# A nanobody against a RelE/ParE family toxin

The target was a bacterial type II toxin-antitoxin system toxin of the RelE/ParE family.

Target sequence: MTRRVVFRPEAEDEVLEARRGYEERREGLGAEFASAVDAIVERIVTSPLAFPCTHGETRRAVLRRFPYAIYFRVLADGAIVVLALHGRQHPLRWQTRS

Starting nanobody, numbered sequentially along the chain: QVQLVESGGGSVQAGGSLRLSCAASGSTSSINAMGWFRQAPGKEREGVAALGTRDGTTYYADSVKGRFTVSLDNAKNTVYLQMNSLKPEDTALYYCAASTSRFVTKLLFYGEYYWGQGTQVTVSA

In silico complex, binder last:
């Protein structure tokens, strides 16, 4: 892995809450969610500029199998900062978070 | 700064057991995950087991699941790896790792992280 990946505290809260919620629905589902996050992060690290900007310099990557998207930014030193993880069913509410 | 000191490596026959320890010292209040990685000669370093220090979440590589157990002594900031039913393919240099990220997975530690110097585990047939 050649790029550092850092979650903002709010984004960490969101992924942990989503993982916990899925695990409560079915044993092992939280781990599947975590694997989906790892997979999309690996794709982001490999080709971060292949993901479209949705607002300013913030880019969006959609998880497979789960109704979530990751919002991230590429820093000047090449690091990836994950700003948010939001569900797709309420897309307008995440815009009030900066 | 965080320092990690591993111990407990050594040589054992196949089917045997070893227990690794990793003590963290320094600015440990920011550490939210600890775990173990290993690197065999000619191979890439791979994650073995990881544990969230605050919520107790554990992850294991498929190759060790059911044989290895990771655990934590929060009072001592020490993570352990109990390795049972050891196989020759478990032979590797085992590294302790610690991370500032609360999101623990078996693939990567996110955030800033620290490495120990490693302890050798050798399993003979």
């Amino acid at each position: 892995m050649t790029r550092r990946v850092v979650f903002r505290p709010e984004a960490e809260d969101e992924v942990l809450e989503a993982r916990r919620g899925y695990e409560e629905r079915r044993e092992g589902l939280g781990a599947e969610f975590a694997s989906a996050v790892d997979a999309i992060v690996e794709r982001i690290v490999t080709s971060p500029l292949a993901f479209p900007c949705t607002h300013g310099e913030t880019r969006r990557a959609v998880l497979r199998r789960f109704p979530y998207a990751i919002y991230f930014r590429v820093l000047a030193d090449g690091a990836i900062v994950v700003l948010a993880l939001h569900g797709r069913q309420h897309p307008l509410r995440w815009q009030t978070r900066s | 700064q965080v320092q990690l000191v591993e111990s407990g490596g050594g040589s054992v026959q196949a089917g045997g057991s070893l227990r690794l320890s990793c003590a963290a010292s320094g600015s440990t209040s920011s550490i939210n995950a600890m775990g173990w990685f290993r690197q065999a000669p000619g191979k890439e370093r791979e994650g073995v087991a990881a544990l969230g220090t605050r919520d107790g979440t554990t992850y294991y590589a498929d190759s060790v699941k059911g044989r290895f157990t990771v655990s934590l002594d929060n009072a001592k900031n020490t993570v352990y790896l109990q390795m049972n039913s050891l196989k020759p393919e478990d032979t590797a240099l085992y590294y302790c790792a610690a991370s500032t990220s609360r999101f623990v997975t078996k693939l990567l530690f996110y955030g800033e992280y620290y490495w120990g110097q490693g302890t050798q585990v050798t399993v003979s047939a």

All structures and binding outcomes were computed rather than measured.

## CDR3 across the target's helices and strand

The first mutant, S101G/R102K/T105A, edited CDR3 of the starting design, which served as the baseline. Binder S101 had hydrogen-bonded to target E12, R102 had formed salt bridges with target E12 and D13, and T105 had hydrogen-bonded to target D38. Versus the baseline, this mutant was predicted to be much the weaker binder. It could not be placed reliably, but removing hydroxyl and guanidinium groups plausibly weakened the hold on these acidic residues.

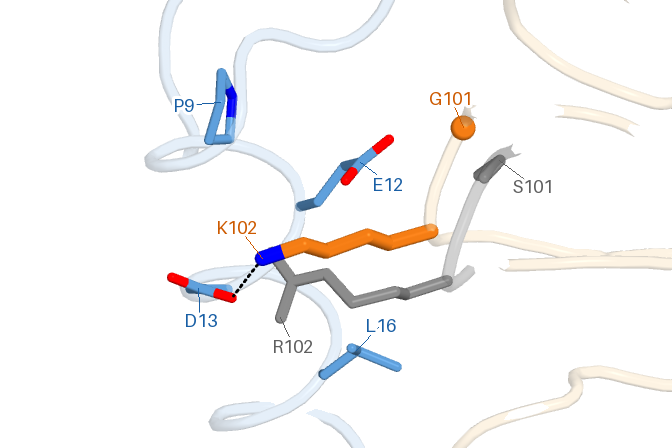
R102K and S101G near target E12, D13 and L16, with old side chains gray, new ones orange and target residues blue. The close-ups each come from a single predicted structure, whose polar contacts are dashed; some don't hold up in repeat predictions, and the text doesn't count them.

S101R/Y110L replaced the same serine and a tyrosine that had rested on target V5, F7 and V41 while hydrogen-bonding to target D38. Predicted binding dropped. The pose was uncertain, though leucine could supply neither the tyrosine's broad ring nor its hydroxyl.

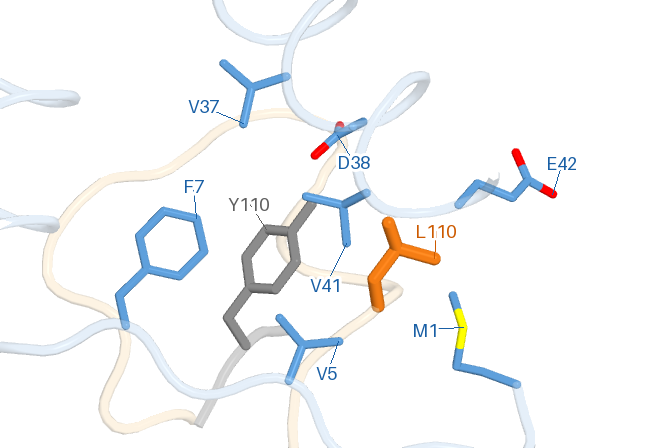
Y110L overlaid on the baseline pose, near target V5, F7, D38 and V41.

T57S/F103I changed a CDR2 threonine with no stable contact and a CDR3 phenylalanine lying against target V15, R19, A34 and V37. Against the baseline, it likely lost on binding. No dependable pose emerged; the shorter, branched isoleucine may have covered this largely hydrophobic patch less well.

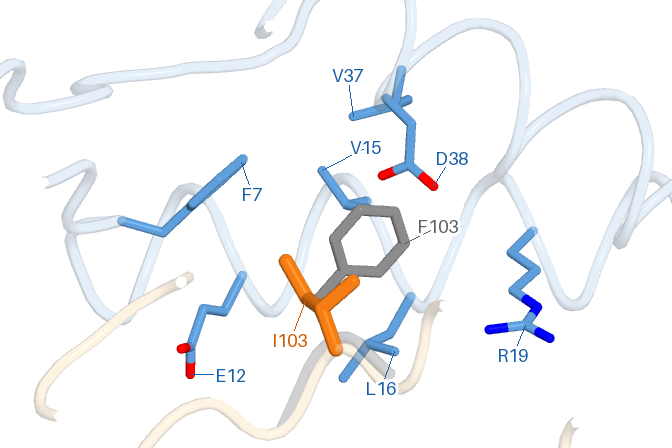
F103I near target V15, L16, R19 and V37.

## CDR2 and the later part of CDR3

In D55E/T57M/T105L, binder D55 had only grazed target R19, T57 had lacked a stable partner, and T105 had hydrogen-bonded to target D38. The computed result was a large loss in affinity. The binding mode was unresolved, but a leucine unable to donate a side-chain hydrogen bond to the target aspartate was one possible cause.

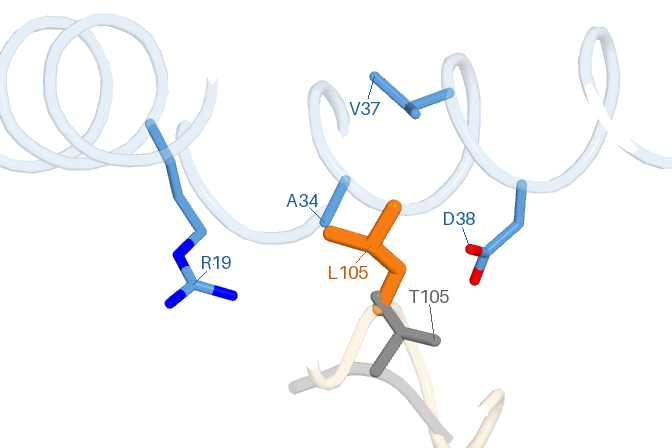
T105L overlaid on the baseline pose, near target A34, V37 and D38.

L108W/G111Y altered a leucine with no lasting target contact and a glycine whose backbone had paired with that of target V5, in a strand. Next to the baseline, the mutant was expected to bind worse. Its placement was doubtful, although a bulky ring in place of glycine could have hindered the close approach of the backbones.

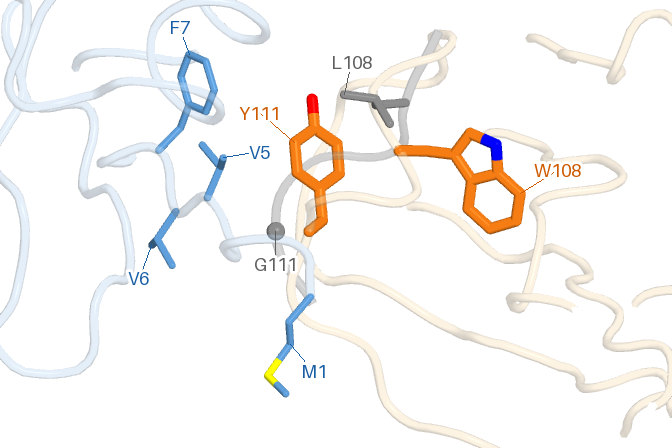
G111Y and L108W near target V5, V6 and F7.

## The surface around target D38

F103I/T105G/L107Y changed the phenylalanine on the hydrophobic patch, the threonine bonded to target D38, and a leucine resting against that aspartate. This mutant underperformed the baseline in the prediction. Without a trustworthy pose, the lost ring, the lost hydroxyl and the added bulk all remained candidate causes.

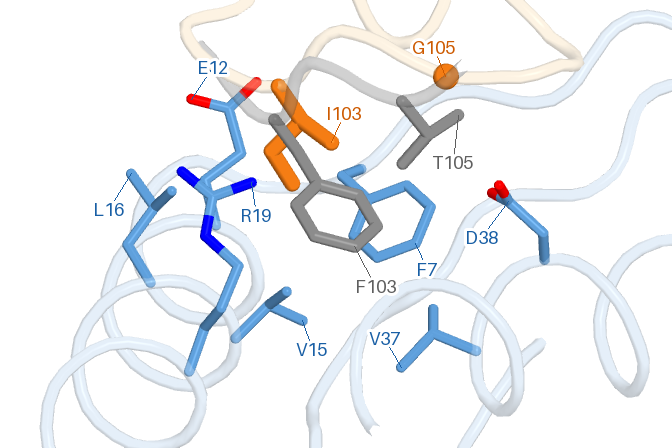
F103I and T105G near target V15, R19, V37 and D38.

T105S/K106R/L107S replaced that same threonine and leucine, along with the lysine between them, which had made no consistent contact. The mutant was predicted to be the stronger binder and became the baseline. S105 kept the hydrogen bond to target D38, which now also accepted bonds from the backbones of R106 and S107 and from the S107 side chain. The pose shifted: binder Y110 left target F7 and D38, hydrogen-bonding instead to target E42 and the V5 backbone, while binder V104 lost its backbone bond to target R19. Surrounding the carboxylate with donors probably helped, although no single edit could be credited.

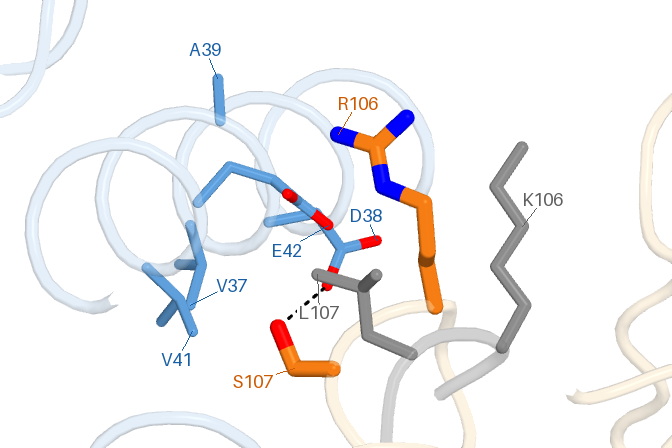
L107S and K106R near target D38, V41 and E42, with the earlier binder overlaid on the mutant's pose.

S105N/S107A replaced the newly introduced serines, each hydrogen-bonded to target D38. Modelled binding fell sharply. No reliable pose was found, but the result suggested that at least one of these small hydroxyl side chains mattered.

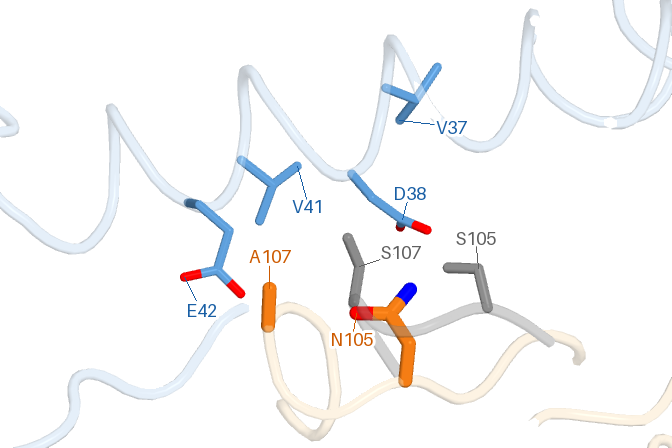
S107A and S105N overlaid on the baseline pose, near target D38 and V41.

In Y110T/G111F, the tyrosine had lain against target T2, V5 and V45 and hydrogen-bonded to target V5 and E42, while the glycine had brushed target R4 and V5. Against the baseline, the mutant likely lost heavily on binding. Its pose was unclear; threonine was probably too short to span the tyrosine's site, and phenylalanine may have crowded the strand.

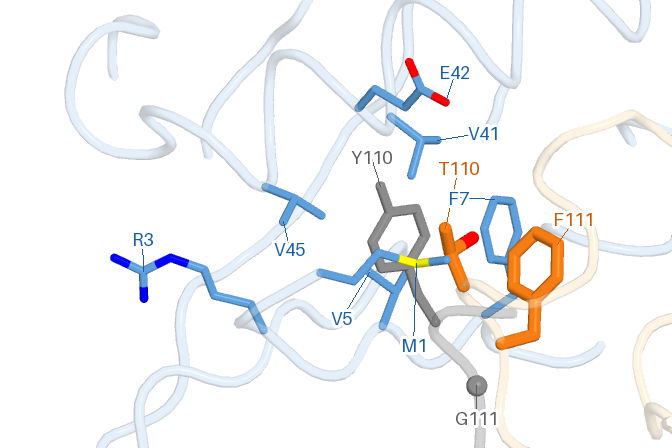
Y110T and G111F near target V5, F7, E42 and V45.

## Target R19 and the neighboring surfaces

T57Q/L108F changed a threonine that had just reached target R19 and a leucine with no persistent contact. The prediction was a large gain in affinity, and this mutant became the baseline. Q57 settled against target R19, and binder V104 regained its backbone bond to that arginine, although S107 lost contact with target V41. Glutamine's longer reach may have helped. F108 made no stable target contact, so any contribution from it went unexplained.

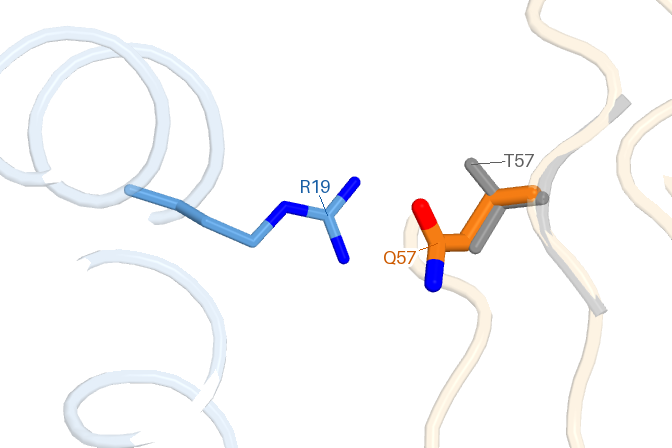
T57Q beside target R19.

Q57T/F103I/S107L replaced the glutamine on target R19, the serine bonded to target D38, and the phenylalanine, which by then covered target F7, V15, L16, R19, A34 and V37. The mutant was computed to bind far worse than the baseline. T57 still met target R19, but I103 reached only target F7, E12 and V15, and L107 touched target D38 without hydrogen-bonding. The pose moved, and binder R102 and V104 lost hydrogen bonds. Poorer hydrophobic coverage and weaker polar anchoring probably combined.

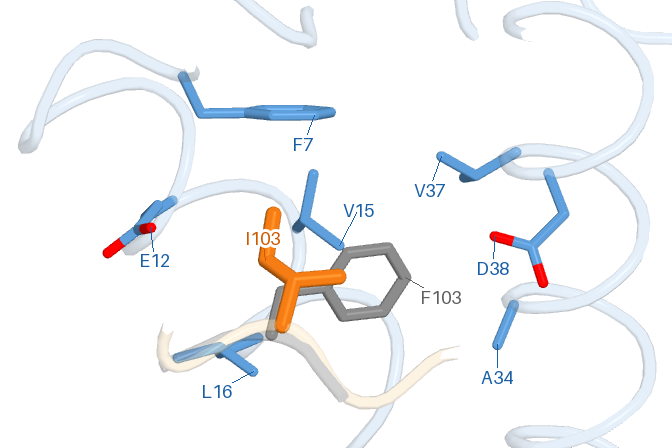
F103I near target F7, V15, L16, A34 and V37.

Q57F/R102H changed that glutamine and an arginine that had bridged target E12 and D13, bonded to the target P9 backbone and leaned on target L16. It fell far short of the baseline in predicted binding. F57 stayed against target R19, whereas H102 retained only target L16, and binder F103 lost contact with target R19. Histidine, shorter and mostly neutral, was probably a poor partner for the acidic residues.

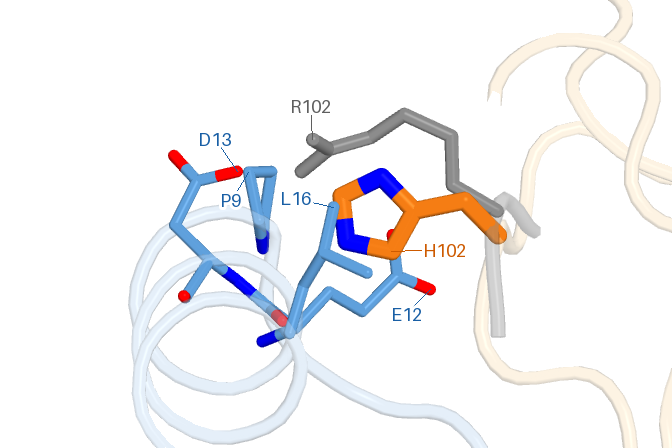
R102H near target P9, E12, D13 and L16.

S105N/Y110L/G111Y edited a serine bonded to target D38, the tyrosine spanning target V5, E42 and V45, and the glycine beside the target strand. Versus the baseline, it was probably a much weaker binder. The model gave no credible placement. Each edit had already appeared in an unfavorable combination, and their effects could not be separated.

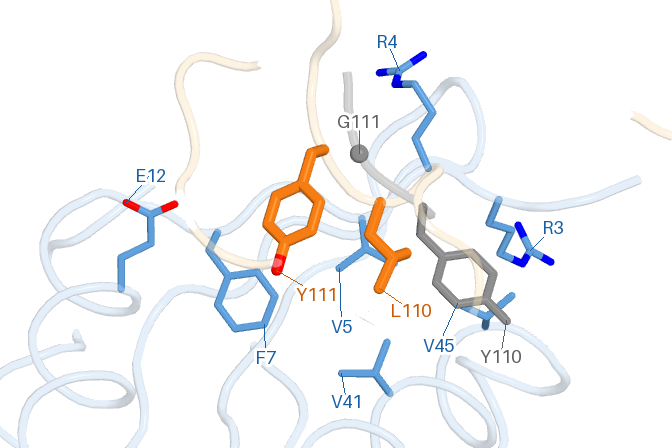
Y110L and G111Y overlaid on the baseline pose, near target R4, V5, F7 and V45.

Q57I/F103W/S107A replaced the glutamine on target R19, the ring on the hydrophobic patch and a serine bonded to target D38. Predicted binding stayed about level, and the baseline was kept. I57 still lay on target R19, W103 preserved the phenylalanine's contacts and added target F33, and A107 kept the backbone bond to target D38. Either the S107 hydroxyl was dispensable or the other edits offset its loss.

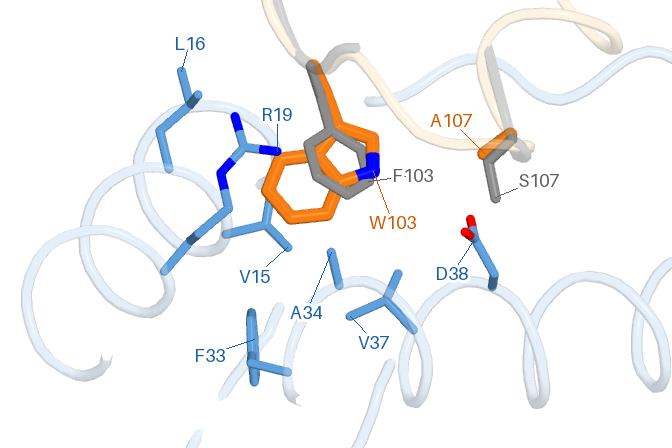
F103W and S107A near target V15, L16, F33, V37 and D38.

## Charged residues along the interface

In S107D/E112S, the serine had hydrogen-bonded to target D38, and the glutamate had rested on target R4 and V6, forming a salt bridge with the arginine. Against the baseline, the mutant likely lost by a wide margin. The pose was uncertain, but repulsion from target D38 and removal of the salt bridge were both plausible causes.

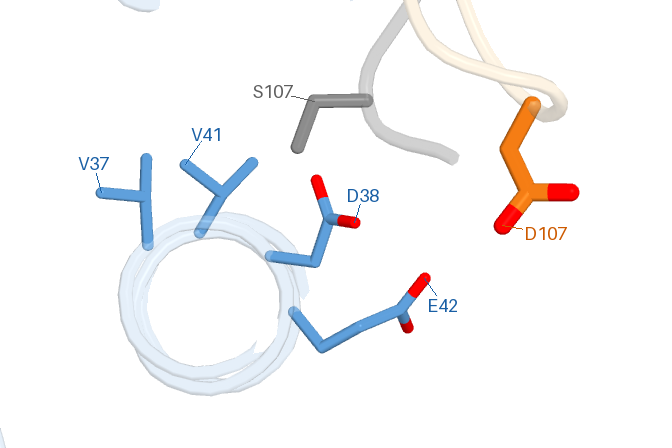
S107D overlaid on the baseline pose, near target D38 and E42.

Q57E/S105N changed the glutamine against target R19 and a serine bonded to target D38. The computed outcome was a large loss in affinity. E57 formed a salt bridge with target R19 and N105 still bonded to target D38, yet binder R102 lost its hydrogen bonds to target P9 and E12. The new contacts did not explain the drop, although the larger asparagine, unfavorable in every combination tried, may have displaced the loop.

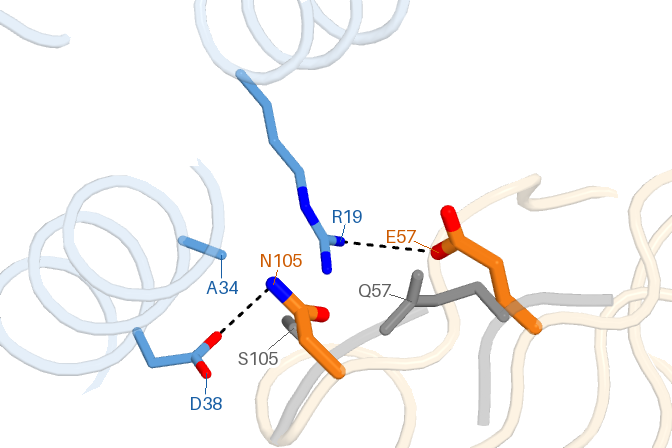
S105N and Q57E near target R19, A34 and D38.

## What the target favors

The best design carried T57Q/T105S/K106R/L107S/L108F. It had a confidently modelled interface and was predicted to bind far better than the start.

Final sequence: QVQLVESGGGSVQAGGSLRLSCAASGSTSSINAMGWFRQAPGKEREGVAALGTRDGQTYYADSVKGRFTVSLDNAKNTVYLQMNSLKPEDTALYYCAASTSRFVSRSFFYGEYYWGQGTQVTVSA

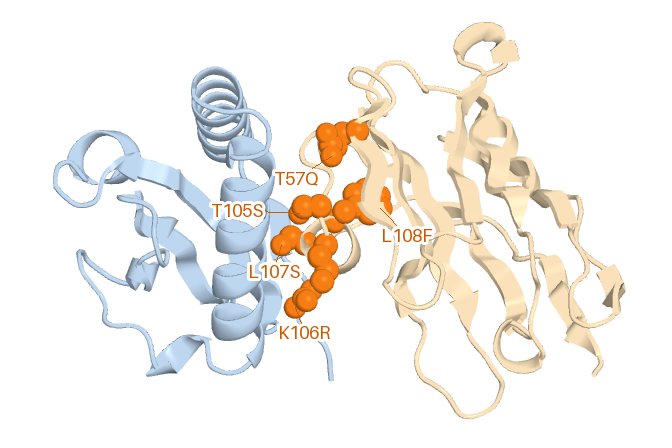
The whole final complex, with the target pale blue, the binder pale orange and side chains that differ from the start as orange spheres.

Because edits always came in groups, the preferences of individual positions were inferred. The predictions favored a CDR3 with an aromatic center flanked by polar anchors. Binder position 103 suited a large ring, phenylalanine or possibly tryptophan, over target V15, L16, A34 and V37. Arginine at 102 and serine at 101 served the acidic patch at target E12 and D13. Target D38 favored serine at 105, backbone donors at 106 and 107, and a small neutral side chain at 107, while binder R106 formed a salt bridge with target E42.

Along the target strand, the predictions favored binder Y110, G111 and E112, the last paired with target R4. In CDR2, glutamine or possibly isoleucine at 57 lay against target R19, which also formed a salt bridge with binder D55. Disfavored combinations included those that shortened R102, removed the ring at 103 or 110, put asparagine or a nonpolar residue at 105, placed a bulky or acidic residue at 107, or added a ring at 111.